Target, a transcriptional regulator: MKPQTMEAATAARKLGIHLPAAPEEFRDRDISRTELDELTANPPEWLRTLRADGPHPRDVVSRKLGVSNSGLARGGVTEALTTAEIKALLVSTPQWLVVERATQAAVRAENARVKRRDADRAARARD

Starting design, a 64-residue minibinder: SNYFGYPEAELRAFVRDLEERFPWASEYFSSEELFEAFLNALRNLGDLEAAKERMIDMLEKFGQ

Modelled complex:
């Protein structure tokens, strides 16, 4: 049976880590499903440290800041950020972050309204 | 002292509530950093309850 493997970039995405910050023995090869499962179940020190401190990939950064990927780009954040850098932004709250967080809050509120409307319609239809 | 019409003691009491609700936050934020972030939220939103909700949401997302 051939081992199932994936690109290191795919494995990094699944682990929520920034591939360029991973050790050479991770980023320079294909990763087996068995190894991904082992990393997930028993994260080694480099993975625990990378997950705690970053640098974090931009999708993790946008989620932690509460902004969209587009909002992150509008704010001039084009690279991975460390946990310390994310914290600094959350403390200082620059104007672009205020604006982009407000945009995402409005999106979330509209999605919640639509979901509630659809649930109410479904409930009435069952009666 | 007083910030935006609210006693500082009241605002700092909320920061202590955040630290109790999110005990892991002290690994990343000092009490003064949380207080500064809260004052900024209050200034930007102009509403105490909205600023409190913003701080809770921020810590929930940071901790994910």

The site centred on a helical patch of the target formed by T83, I86, K87, L90 and V91, with T93 in the following loop, V98 beyond it, and basic K64, R101 and R108 around it. Binder Y28, F29, E33, E36, M58 and F62 covered the patch. The binder's third helix continued toward target T93 and V98, while its fourth ran past the arginines toward target K64. All structures and binding effects described here were computed, and none was measured experimentally.

## Mutant 1: positions 44 and 54

Our model estimated that N44→H/R54→S greatly boosted binding. In the third helix, N44 had only rested against target V98, whereas histidine also packed against T93 and Q95 and hydrogen-bonded to the T93 backbone. In the fourth helix, R54 had held a positive charge beside target R101. Serine hydrogen-bonded to that arginine instead, and binder D57 gained a salt bridge to it. Better packing and relief of repulsion may both have helped. This mutant became the parent sequence.

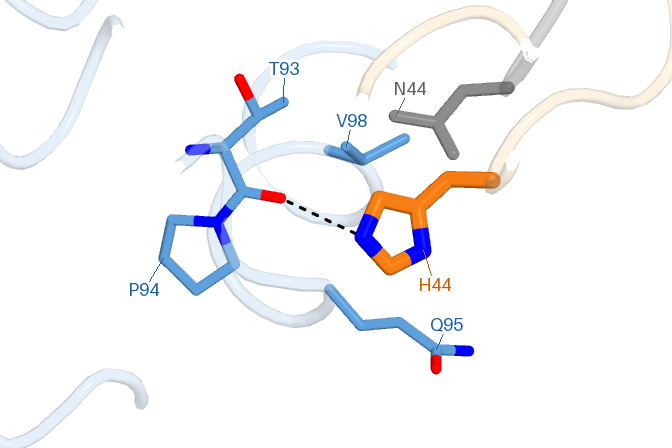
N44→H beside target T93, P94, Q95 and V98, with the old side chain gray, the new one orange and target residues blue. In every panel, a dashed line is a polar contact in that particular model; only those that persist from model to model count as bonds in the text.

## Mutant 2: positions 29 and 33

The predicted effect of F29→I/E33→P on affinity was strongly detrimental. Loop residue F29 had lain against target K87 and V91, and E33 had paired with the K87 charge. The mutant could not be placed reliably on the target, so its contacts were unknown. Isoleucine lacks the broad ring, and proline removes the charge and may have disturbed the third helix. The parent sequence was kept.

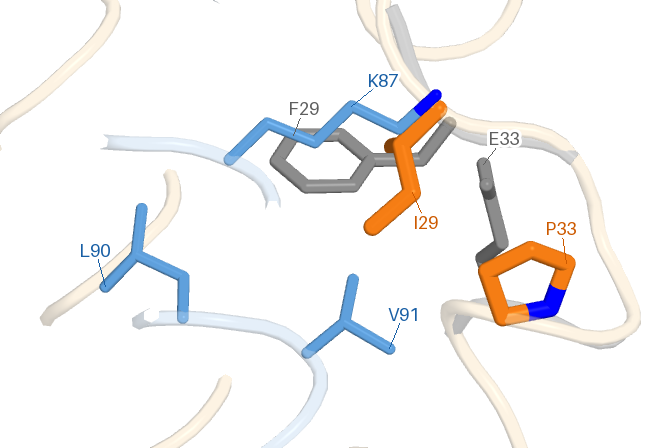
F29→I/E33→P laid onto the parent's pose, with target K87, L90 and V91.

## Mutant 3: positions 33, 62 and 64

The E33→K/F62→V/Q64→S variant showed greatly reduced binding in the model. Lysine gave up the salt bridge to target K87. F62 had reached target T83, I86 and L90, but the smaller valine met L90 and V91, and residue 64 moved from target K64 to K87. The whole binder shifted, plausibly because a charge pair and an aromatic anchor disappeared together. None of the substitutions was retained.

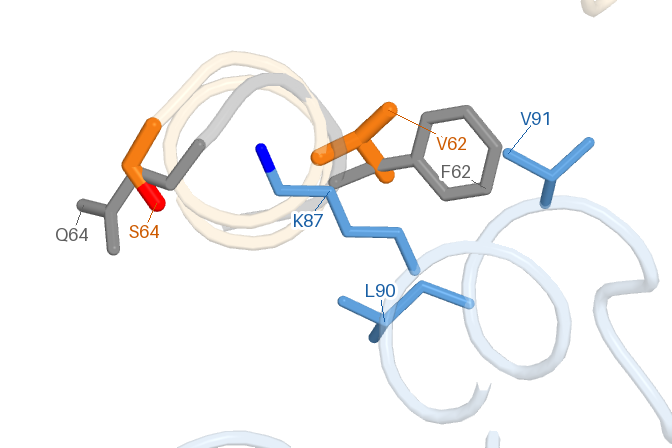
F62→V/Q64→S near target K87, L90 and V91, with the old binder laid onto the new pose.

## Mutant 4: positions 28, 44 and 54

Our model estimated that Y28→Q/H44→N/S54→W sharply diminished binding. Q28 preserved the hydrogen bond from its backbone to target K87. N44 still bonded to the target T93 backbone but lacked histidine's packing against T93 and Q95. W54 lay against target T93 and R101, giving up serine's side-chain bond to the arginine, and binder E33 lost its salt bridge. The added bulk apparently did not offset these losses, and the parent sequence stood.

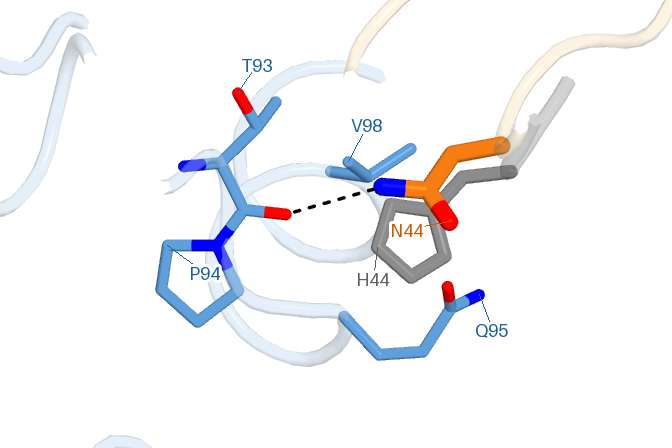
H44→N with target T93, P94, Q95 and V98.

## Mutant 5: positions 39, 41 and 61

The expected effect of L39→V/A41→L/K61→F on affinity was strongly beneficial. K61 had put a positive charge near target R108, whereas phenylalanine packed against that arginine and kept contact with G66. L41 settled against target T93, which alanine had only grazed, and binder F62 gained a main-chain hydrogen bond with the target K64 backbone. Residue 39 had no lasting target contact in either form. Less repulsion and more packing were the likely gains, though no substitution was tested alone. All three entered the parent sequence.

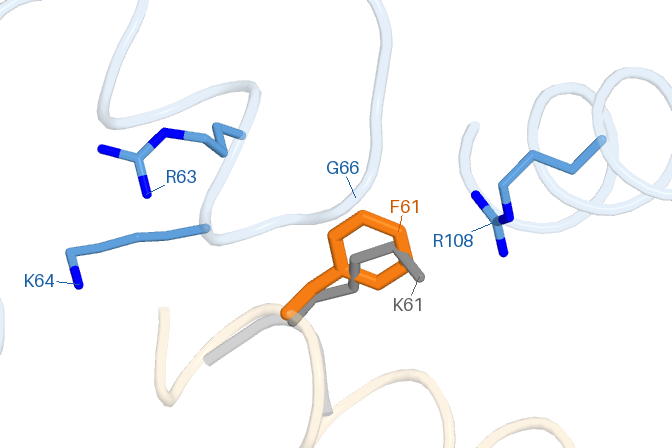
K61→F with target R63, K64, G66 and R108.

## Mutant 6: positions 61 and 62

The F61→Q/F62→E variant showed much weaker predicted binding. Q61 still touched target R108 but no longer G66. E62 kept only target L90, losing T83, I86 and the backbone bonds to K64. Although the site had basic surroundings, position 62 faced a largely nonpolar surface, where a carboxylate was probably costly to bury. Both phenylalanines were kept.

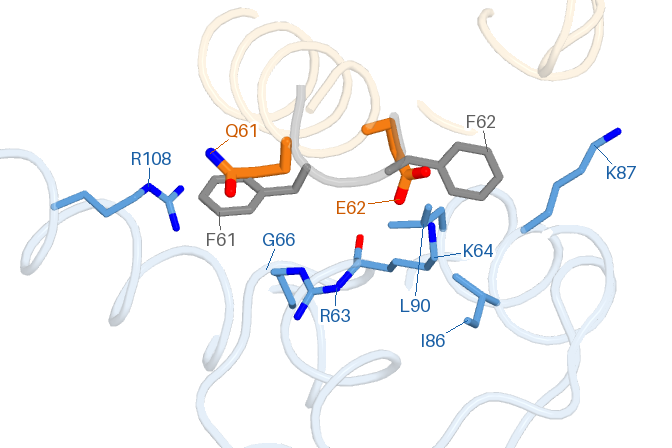
F61→Q/F62→E with target R63, K64, G66, I86, K87, L90 and R108.

## Mutant 7: positions 33 and 57

Our model estimated that E33→M/D57→W diminished binding. Methionine preserved the packing against target K87 and V91 but could not form glutamate's salt bridge. D57 had paired with target R101 and R108, while tryptophan lay against A105 instead. Nonpolar contact seemed a poor exchange for charge pairing here, and the parent sequence was unchanged.

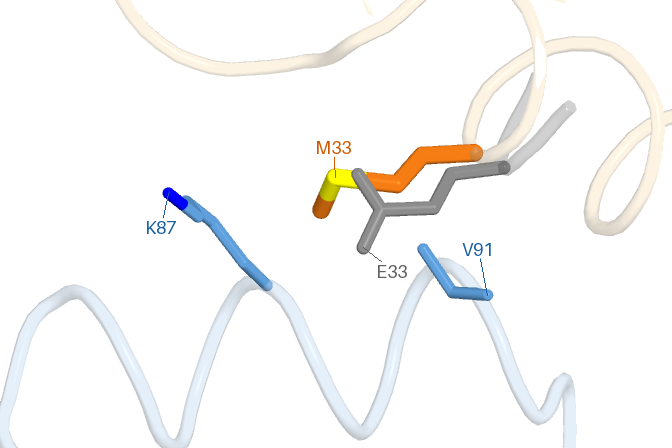
E33→M with target K87 and V91.

## Mutant 8: positions 37 and 64

The computed effect of A37→L/Q64→W on affinity was strongly detrimental. Leucine pressed against target L90 and T93, which alanine had only brushed, and W64 kept a bond from its backbone to target K64. However, hydrogen bonds from binder N40, H44 and F62 to target S92, Q95 and K64, respectively, were lost. The larger side chains may have pushed these partners out of alignment. Neither was carried forward.

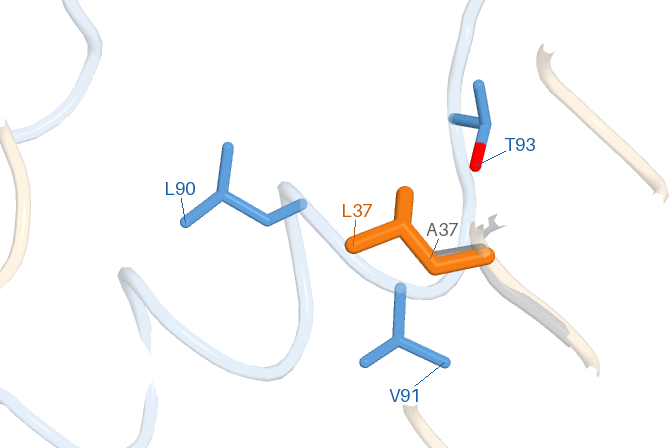
A37→L with target L90, V91 and T93.

## Mutant 9: positions 33 and 62

The E33→D/F62→D variant showed greatly reduced binding in the prediction. D33 retained the salt bridge to target K87 and the contact with V91. D62 made no persistent contact, abandoning the ring's place against target T83, I86 and L90 and the backbone bonds to K64. Position 62 was therefore the likelier cause. The mutant was dropped.

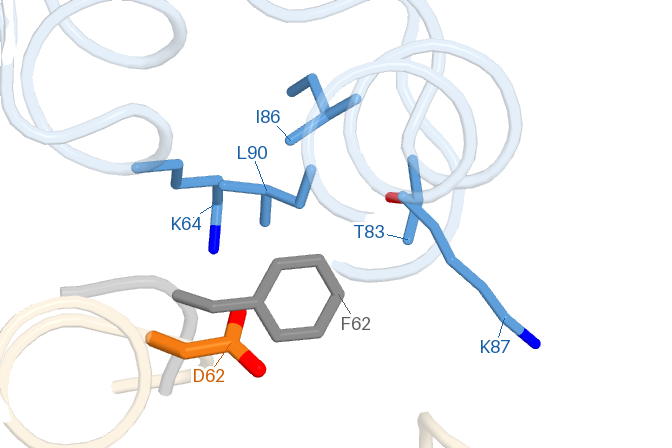
F62→D with target K64, T83, I86, K87 and L90.

## Mutant 10: positions 29 and 62

Our model estimated that F29→E/F62→R severely diminished binding. Between them, the two rings had covered the target patch from T83 to V91. With both replaced by charged side chains, no dependable binding arrangement emerged, consistent with the loss of the interface's hydrophobic centre. The parent sequence was retained.

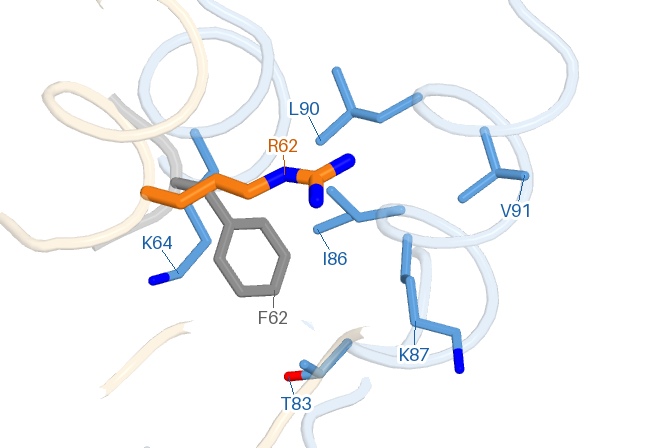
F62→R laid onto the parent's pose, with target K64, T83, I86, K87, L90 and V91.

## Mutant 11: positions 37 and 64

The predicted effect of A37→F/Q64→W on affinity was strongly detrimental. Like leucine before it, F37 reached target L90 and T93, and binder N40 again lost its bond to the target S92 backbone. Binder L41 also left target T93, and D57 lost its pairing with target R101. This suggested crowding at position 37, but W64, which kept its backbone bond, was present in both mutants and could have contributed. Neither substitution was kept.

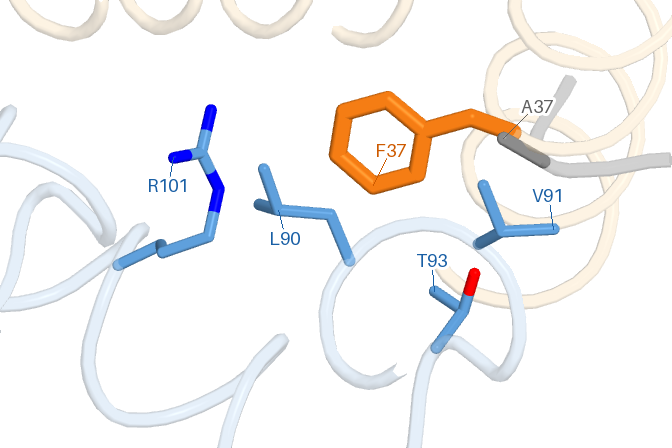
A37→F with target L90, V91, T93 and R101.

## Mutant 12: positions 36, 41 and 61

The E36→R/L41→A/F61→R variant showed reduced binding in the model. R36 contacted target V91 as glutamate had, while A41 withdrew almost entirely from target T93. R61 still met target G66 and R108 but restored a positive charge beside the latter, and binder F62 lost its bond to the target K64 backbone. This appeared to undo gains from mutant 5, and the parent sequence stood.

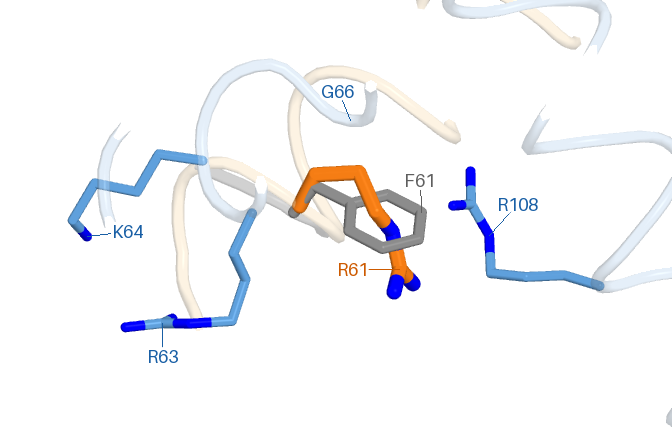
F61→R with target R63, K64, G66 and R108.

## Mutant 13: positions 40, 62 and 64

Our model estimated that N40→S/F62→E/Q64→S greatly diminished binding. N40 had hydrogen-bonded to the target backbone at V91 and S92, while F62 and Q64 had held target K64. The mutant's placement was too uncertain to assign contacts. Serine may have been too short at position 40, and position 62 again carried a charge in place of its ring. The mutant was set aside.

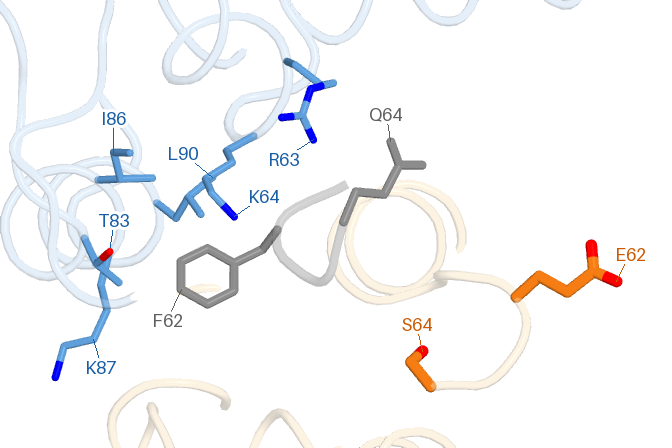
F62→E/Q64→S laid onto the parent's pose, with target R63, K64, T83, I86, K87 and L90.

## Mutant 14: positions 29 and 41

The expected effect of F29→W/L41→A on affinity was detrimental. Tryptophan stayed against target K87 and bonded to its backbone, but exchanged V91 for L90. Alanine again scarcely reached target T93. Binder E33 and D57 lost salt bridges to target K87 and R101, and H44 lost a hydrogen bond to target Q95. These losses may have outweighed the new contacts. The parent sequence was kept.

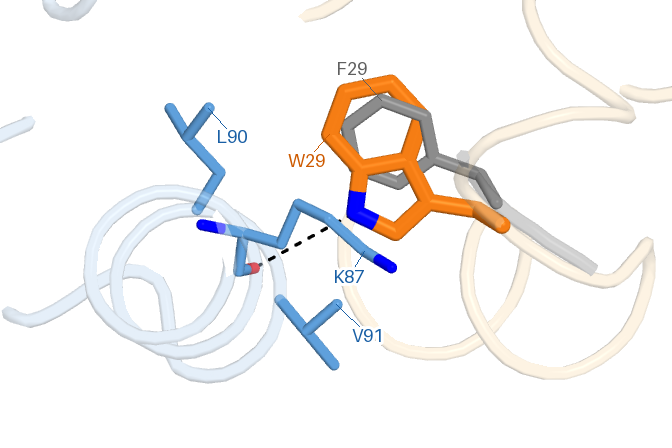
F29→W with target K87, L90 and V91.

## Mutant 15: positions 29 and 61

The F29→N/F61→N variant showed far weaker predicted binding. F29 had covered target K87 and V91, and F61 had covered G66 and R108. The model found no trustworthy position for the mutant, probably because small polar amides could not replace the rings' broad surfaces. Neither substitution was adopted.

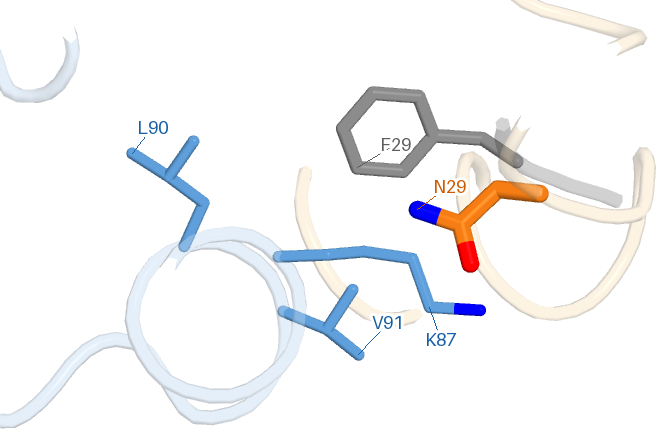
F29→N laid onto the parent's pose, with target K87, L90 and V91.

## Mutant 16: positions 41, 54 and 64

Our model estimated that L41→V/S54→N/Q64→S sharply diminished binding. V41 still touched target T93. N54 bonded to target R101 through its side chain but no longer through its backbone, and the backbone of residue 64 switched from target K64 to R63. Binder D57 lost its bridge to target R101, and H44 its bond to target Q95. These modest changes did not fully explain so large a drop. The parent sequence remained.

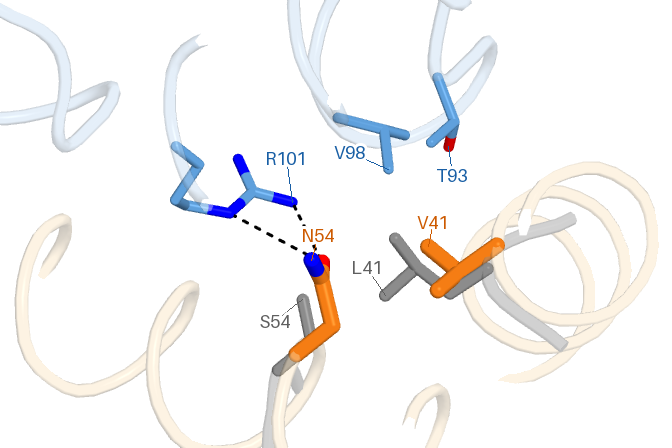
L41→V/S54→N with target T93, V98 and R101.

## Mutant 17: positions 28 and 29

The computed effect of Y28→H/F29→L on affinity was detrimental. In the second helix, H28 kept its backbone bond to target K87 but lost tyrosine's contact with T83. L29 reached target K87 but not V91, and binder E33 lost its salt bridge. The smaller side chains seemed to cover the patch less completely, and neither was retained.

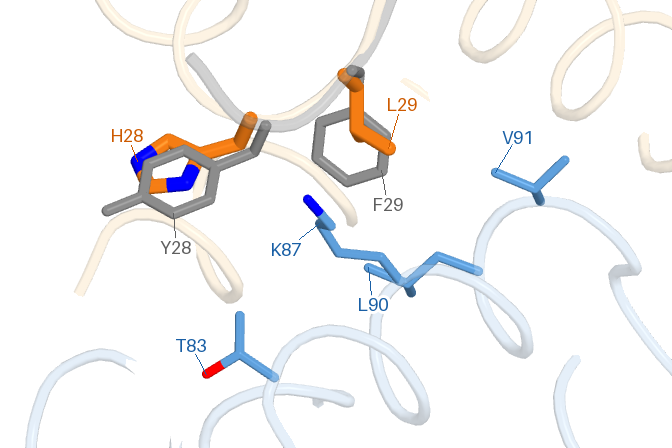
Y28→H/F29→L with target T83, K87, L90 and V91.

## The resulting design

The best design was mutant 5, which carried L39→V/A41→L/N44→H/R54→S/K61→F relative to the start. It was predicted to bind far better than the starting design, with a confidently modelled interface.

Final sequence: SNYFGYPEAELRAFVRDLEERFPWASEYFSSEELFEAFVNLLRHLGDLEAAKESMIDMLEFFGQ

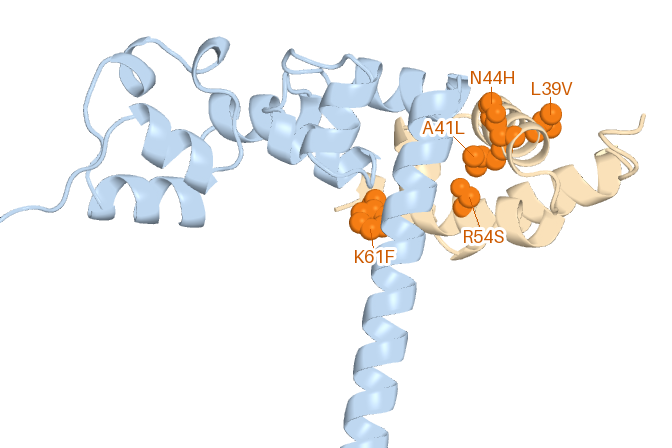
The whole final complex, with the target pale blue, the binder pale orange and side chains that differ from the start as orange spheres.

Because every mutant combined substitutions, preferences at single positions were inferred. The predictions favored an aromatic cover for the target's helical patch: binder F62 against T83, I86 and L90, and F29 against K87 and V91, supported by binder Y28 and M58. Along target V91 to V98, they favored N40 and H44 for hydrogen bonds to the backbone, leucine at 41 for packing, and probably a small residue at 37. For the basic surroundings, they favored acids at 33 and 57 to pair with target K87, R101 and R108, a small hydrogen-bonding serine at 54, an uncharged ring at 61, and a C-terminal backbone bonded to target K64.

The predictions disfavored positive charge at binder positions 54 and 61, charged or small residues at 29 and 62, and added bulk that bought nonpolar contact at the cost of existing hydrogen bonds and salt bridges.